The target is the bacterial small ribosomal subunit protein bS6.

Target sequence: MREYETVYIASPELSQTQVAALNQRIHDIIEKQGGRLFYARDMGMRTLAYPIQKSKKGIYTCLDYAAQGDVVSQIERVLRLDETILRFLTVLKQDEIDVEARAAEIIARGEGESAPQTSTDFQFEPESSIPEEDE

Starting binder: GLLEALRRIVEKVKKAYKNGDEEERREITIKFLEFAELMEVIRRKISPEEFERFRRVFEEEASKVFGTPVRVDDFFIVQ

Modelled complex:
Amino acid sequence: MREYETVYIASPELSQTQVAALNQRIHDIIEKQGGRLFYARDMGMRTLAYPIQKSKKGIYTCLDYAAQGDVVSQIERVLRLDETILRFLTVLKQDEIDVEARAAEIIARGEGESAPQTSTDFQFEPESSIPEEDE
Amino acid sequence: GLLEALRRIVEKVKKAYKNGDEEERREITIKFLEFAELMEVIRRKISPEEFERFRRVFEEEASKVFGTPVRVDDFFIVQ
């Protein structure tokens, strides 16, 4: 099974809820064909190097996933037909992976961290706080 | 020219992508995606024949770097 990364840029007007819904649709496409979405990383709002349709900013999301068959084409079709998506690009990260081993590696390296586990490097700790959210 | 500049950019991307860690690779992907924003401007400023040559070079070189079929039209998807 191959590992891919898809980066997409959404209209700055999208809410976090709308982005999460899009990521869930993409997750469903991947899962339906036996793949695995490892993470959807919010890269934040960034200023575009060149405006698109008068928009000077975009919300960047990075998806890391294992898939095979035409899953990439299906994901890109969803992104292409969605008027709130400004641009996207998919990269083949690895030609053949062990999905469970790669998932464990991602966790150990913190590759999907837009979640609290990365931010806790500076956090002292008392661990009276919630260990982290499931979402 | 434009094609030579494109080839130089893609070669820099390829070299940096090969040698980078995951964060460096992601930033390079983002920069390439932002560079592709210029595709609409380029399409408007050159002849269709020149753009077709540019498309072939761009798609061929980018597909080698990213390991997926890259289509210029996907960078022009303005909905």

All structures and binding effects here are computed, and none has been tested by experiment.

## Candidate 1

Problem: Binder Glu37 touches target Tyr50 and Ile52 and forms a salt bridge with Arg87. Binder Gly67 grazes the target, and Gln79 has no steady contact. How does E37W/G67F/Q79Y compare with the starting design, our baseline?

Solution: It is expected to be a weaker binder, so the baseline stays. With no reliable pose, the cause is uncertain, though tryptophan cannot keep the salt bridge.

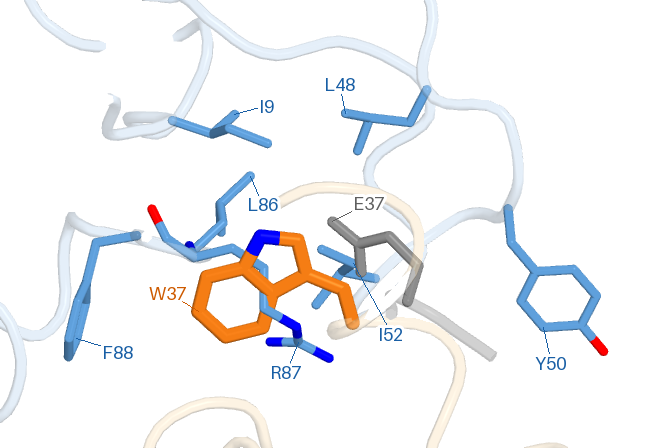
E37W overlaid on the baseline pose near target Tyr50, Ile52 and Arg87, with the old side chain gray, the new one orange and target residues blue. Here and below, any dashes link polar atoms that lie close in one sampled model; some don't hold up in repeat predictions, and the text doesn't count them.

## Candidate 2

Problem: Binder Leu33 rests against target Val7, Ile9, Arg87 and Phe88. Binder Glu27 pairs with target Arg46, while Val78 lacks a steady partner. What does E27D/L33D/V78S do?

Solution: It comes out far behind in the prediction, with no dependable pose. Burying aspartate in a largely nonpolar patch is a plausible cost.

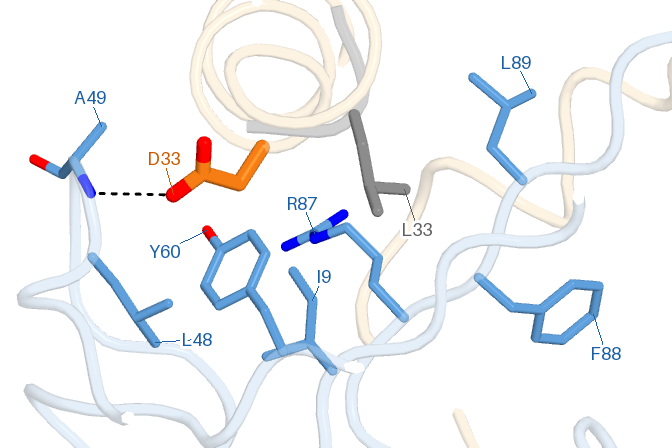
L33D near target Ile9, Arg87 and Phe88.

## Candidate 3

Problem: Binder Arg26 forms a salt bridge with target Glu5, hydrogen-bonds to Tyr39 and touches Met43 and Cys62. Binder Glu23 skims target Arg41. What about E23S/R26S/L33Y, which also changes Leu33?

Solution: Expect a much weaker binder. The pose is unresolved, but serine may be too short for Arg26's partners, and tyrosine too bulky for Leu33's place.

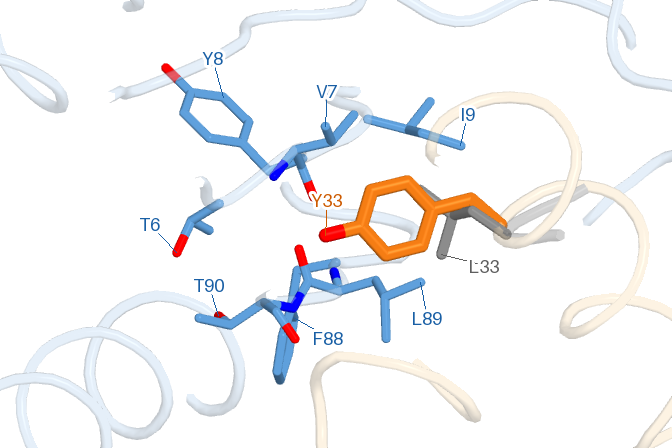
L33Y overlaid on the baseline pose near target Val7, Ile9 and Phe88.

## Candidate 4

Problem: Binder Phe66 lies against target Leu89 and Val91, with a backbone hydrogen bond to Leu92. How does R26M/E27T/F66Y fare, changing it along with two salt-bridging residues?

Solution: It falls far behind in the prediction, without a trustworthy pose. Losing both bridges could matter, as could a hydroxyl beside nonpolar side chains.

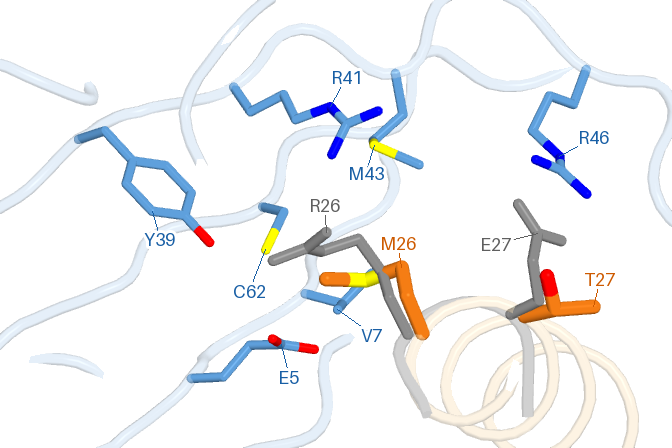
R26M/E27T overlaid on the baseline pose near target Glu5, Met43 and Arg46.

## Candidate 5

Problem: Binder Thr29 touches target Val7, Leu89 and Val91, and binder Arg26 sits near the like charges of target Arg41 and Lys93. What follows from R26W/T29L/V78H?

Solution: Predicted binding is about level, and the baseline stays. In a shifted pose, Trp26 hydrogen-bonds to target Glu5 and covers Tyr39, Arg41, Met43 and Cys62. Binder Leu29 retains target Val7 and Val91, and His78 makes a backbone hydrogen bond with target Gln53. Added packing and less repulsion may offset the lost salt bridge.

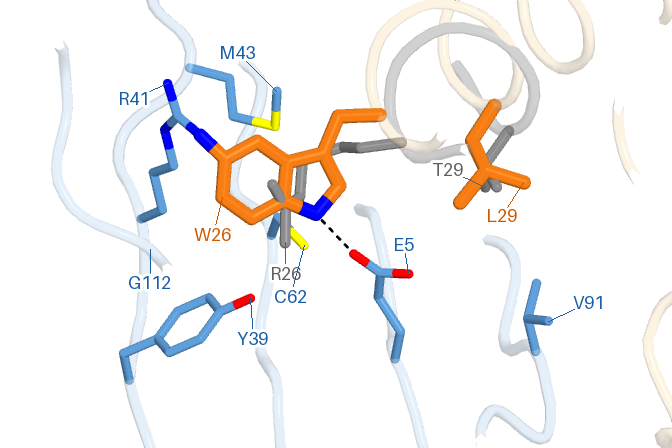
R26W/T29L near target Glu5, Tyr39, Met43 and Val91.

## Candidate 6

Problem: Binder Arg26 and Glu37 bridge to target Glu5 and Arg87, respectively. What happens with R26L/E37Y/Q79H?

Solution: The prediction is essentially unchanged, as is the baseline. Leu26 keeps target Met43 and Cys62, Tyr37 keeps target Tyr50 and Ile52, and His79 reaches target Glu83. Both bridges seem dispensable in this combination, perhaps because the packing survives.

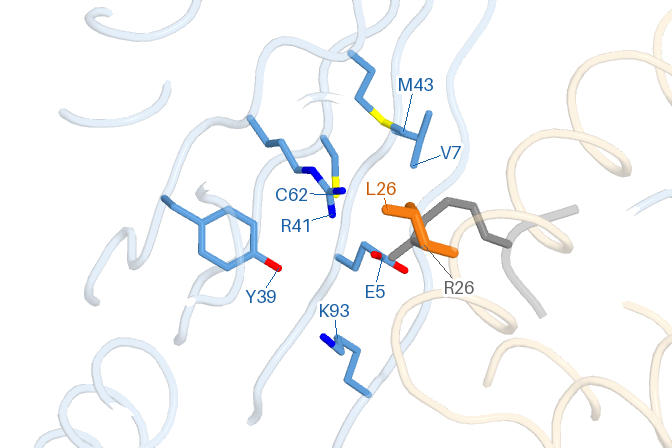
R26L near target Met43 and Cys62.

## Candidate 7

Problem: Binder Ile30 leans on target Tyr60, a helical turn from Glu27 and its bridge to target Arg46. Where does E27Y/I30A/F66L land?

Solution: Far behind in the prediction, with no reliable pose. It removes the bridge and shrinks two hydrophobic side chains, any of which might contribute.

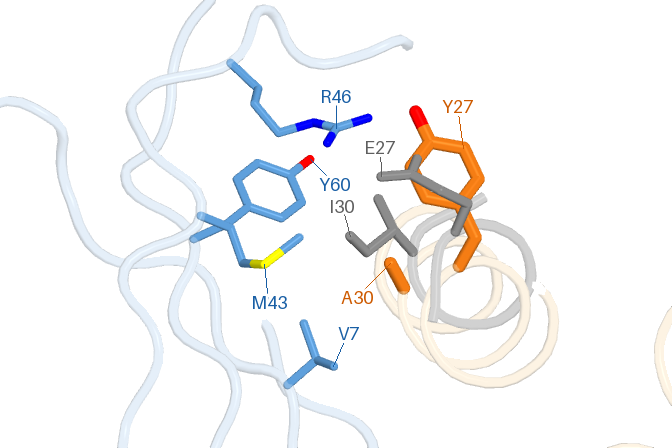
E27Y/I30A overlaid on the baseline pose near target Arg46 and Tyr60.

## Candidate 8

Problem: Binder Glu34 hydrogen-bonds to target Tyr60, Val41 touches target Tyr50, and Asp74 pairs with target Arg80 beside Phe88. What is the effect of E34I/V41R/D74S?

Solution: This is expected to be a much weaker binder. No convincing pose emerges, but isoleucine cannot make the hydrogen bond, nor serine the salt bridge.

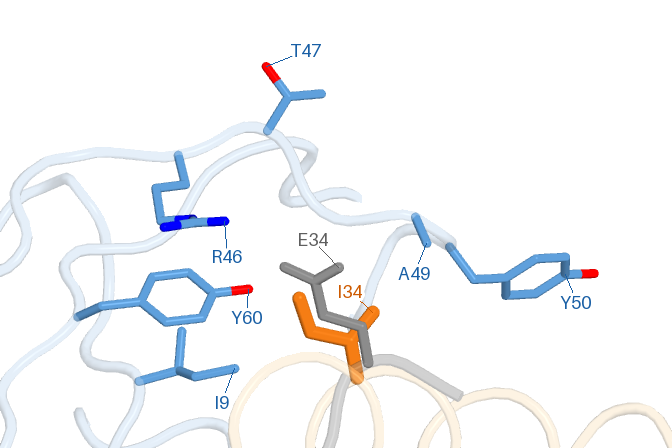
E34I overlaid on the baseline pose near target Tyr50 and Tyr60.

## Candidate 9

Problem: Binder Glu22 pairs with target Lys93 but lies near acidic Glu5 and Glu111. How does E22G/R26E/D74E do, also changing the partners of target Glu5 and Arg80?

Solution: It trails badly in the prediction, and its pose is uncertain. Glu26 would probably repel target Glu5, and glycine may loosen the helix.

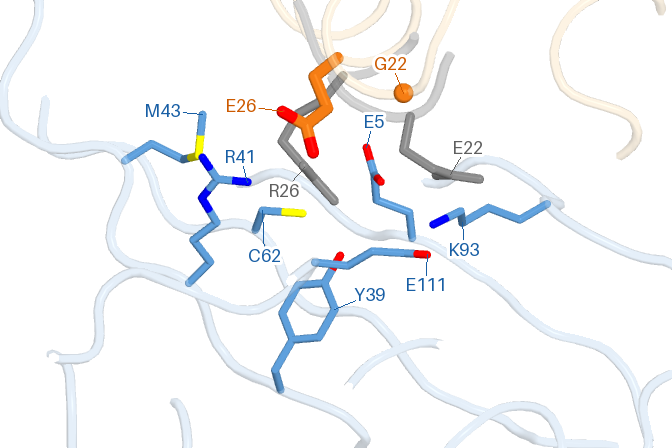
E22G/R26E overlaid on the baseline pose near target Glu5, Lys93 and Glu111.

## Candidate 10

Problem: Binder Thr68 touches target Tyr4, Thr90 and Val91 and hydrogen-bonds to the Thr90 backbone. Binder Val70 brushes target Leu89. What about L33M/T68D/V70Y?

Solution: A weaker binder is expected, with no firm pose to explain why. Leu33's patch may be selective about shape, though the other mutations could be responsible.

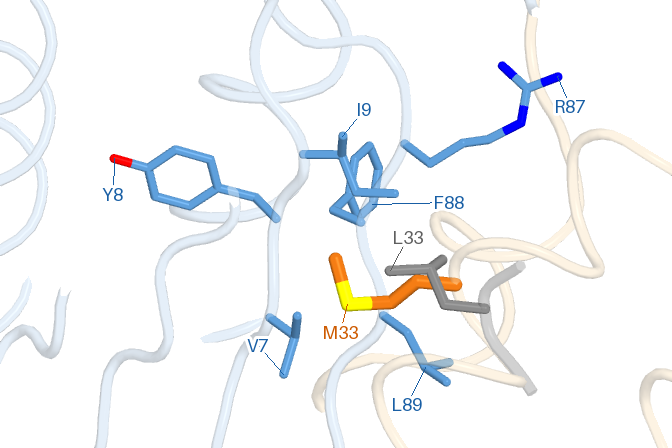
L33M overlaid on the baseline pose near target Val7, Ile9 and Phe88.

## Candidate 11

Problem: Binder Leu38 touches target Tyr50, while Thr29 and Thr68 both meet target Val91. What does T29V/L38N/T68N bring?

Solution: It comes out ahead in the prediction and becomes the baseline. The pose shifts, and Asn68 hydrogen-bonds to target Glu76. Val29 sits on target Val7 and Val91, Asn38 has no steady partner, and binder Glu37 loses its bridge. The new hydrogen bond and a nonpolar residue at 29 may both help.

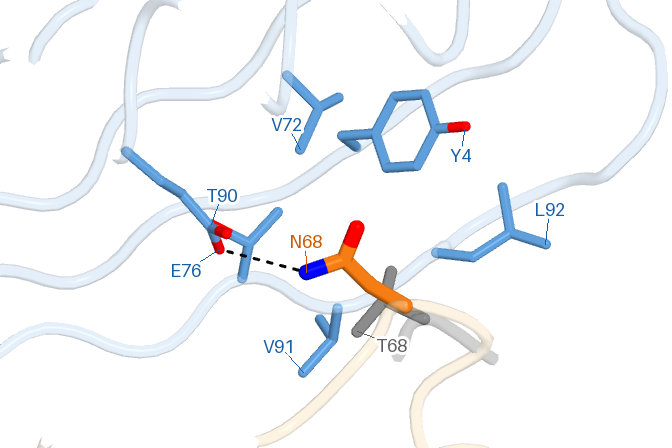
T68N near target Glu76 and Thr90.

## Candidate 12

Problem: Binder Glu22 pairs with target Lys93 amid acidic Glu5, Asp64 and Glu111. Binder Asp74 bridges to target Arg80, and Ile77 touches target Ile52 and Gln53. How does E22N/D74N/I77R compare?

Solution: It is expected to be a stronger binder and takes over as the baseline. In a shifted pose, Asn74 hydrogen-bonds to target Arg80 and pairs backbones with Phe88. Arg77 bonds to the target Arg80 backbone, and binder Ile9 and Val13 meet target Phe124. These contacts may help, as may removing the repulsion at 22.

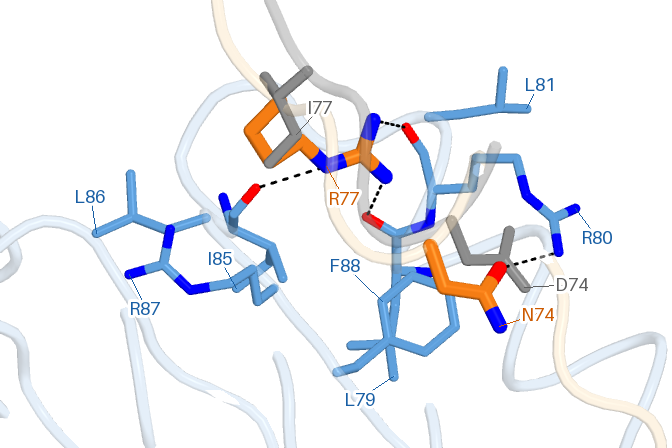
D74N/I77R near target Arg80 and Phe88, with the old binder overlaid on the new pose.

## Candidate 13

Problem: Binder Val29 sits on target Val7, Leu89 and Val91, Asn38 now touches target Ile52, and Arg77 holds the target Arg80 backbone. What does V29E/N38G/R77I do?

Solution: It lands far behind in the prediction. Glu29 brings negative charge to a nonpolar patch near target Glu5, a likely penalty. The pose shifts, Gly38 loses contact, and Ile77 returns to target Ile52 and Gln53. Binder Ile9 and Val13 let go of target Phe124.

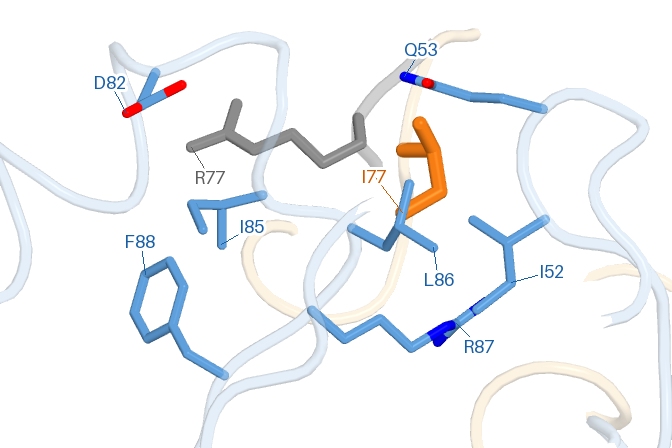
R77I near target Ile52 and Gln53.

## Candidate 14

Problem: Binder Ile9 touches target Phe124, Glu34 bonds to target Tyr60, and Val41 now meets target Gln53 and Glu133. How does I9V/E34R/V41L fare?

Solution: Expect a weaker binder. Val9 keeps its contact, but Arg34 switches to the target Thr47 backbone and Leu41 only grazes target Tyr50. Losing the Tyr60 bond or the fit at 41 may be the cost.

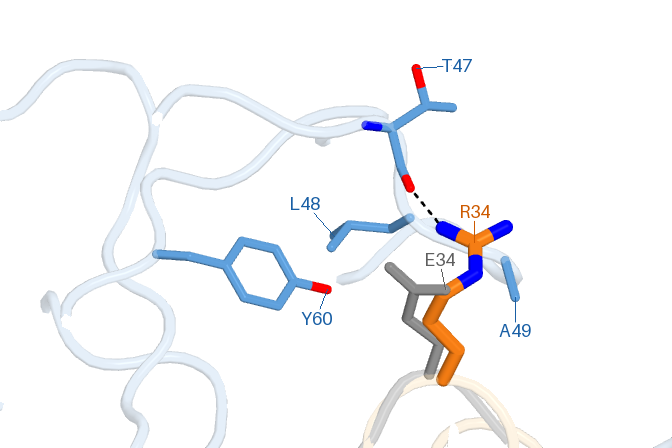
E34R near target Thr47 and Tyr60.

## Candidate 15

Problem: Binder Lys45 touches target Pro131 and pairs with Asp134. Binder Asn22 makes only glancing contacts, while Arg77 bonds to the target backbone. What follows from N22E/K45M/R77I?

Solution: It comes out behind in the prediction. In a shifted pose, Glu22 bridges to target Lys93 and Arg102 but sits near Asp64 and Glu111. Met45 loses its partners, Ile77 hardly makes contact, and binder Ile9 and Val13 again release target Phe124. These losses probably outweigh the new bridges.

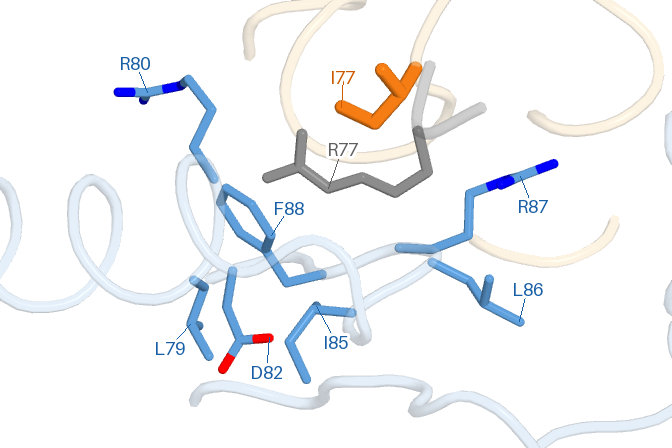
R77I near target Arg80, Leu86 and Arg87.

## Candidate 16

Problem: Binder Val10, Ala36 and Asp73 have no steady target contacts. What is the effect of V10I/A36G/D73E?

Solution: It is expected to be a stronger binder and becomes the baseline. Glu73 just brushes target Arg80, and the other two remain out of contact. The contacts do not explain the gain.

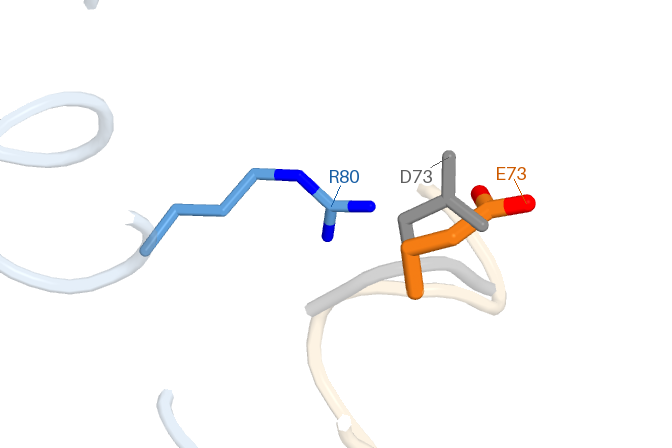
D73E near target Arg80.

## What bS6 asks of a binder

Candidate 16 is the best overall, far ahead of the start in the prediction and with a confidently modeled interface. It carries V10I/E22N/T29V/A36G/L38N/T68N/D73E/D74N/I77R.

Final binder: GLLEALRRIIEKVKKAYKNGDNEERREIVIKFLEFGENMEVIRRKISPEEFERFRRVFEEEASKVFGNPVRVENFFRVQ

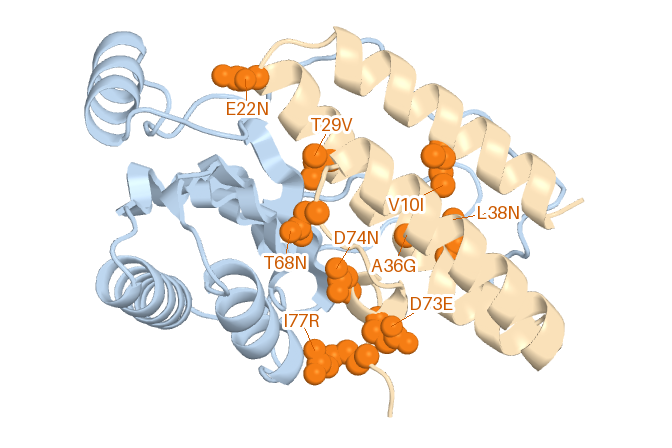
The final complex, with the target pale blue, the binder pale orange and side chains changed from the start as orange spheres.

Mutations came in threes, so lessons about single positions are inferences. The predictions favor a hydrophobic core of binder Val29, Leu33 and Phe66 against target Val7, Ile9, Leu89 and Val91. Beside it, they favor binder Glu27 paired with target Arg46, and Ile30 and Glu34 against target Tyr60. Position 26 tolerates arginine, tryptophan or leucine, all of which reach target Met43 and Cys62.

In the binder's closing loop, the models prefer hydrogen bonders: Asn68 at target Thr90, Asn74 at Phe88 and Arg77 at the Arg80 backbone. The target's tail meets nonpolar binder Ile9 and Val13 at Phe124, and positive Arg44 and Lys45 at Glu133 and Asp134.

The predictions argue against acidic residues at binder positions 26, 29 and 33, and against returning Arg77 to isoleucine. Every candidate that replaces binder Glu27, Leu33, Glu34, Val41 or Phe66 is also predicted to bind more weakly.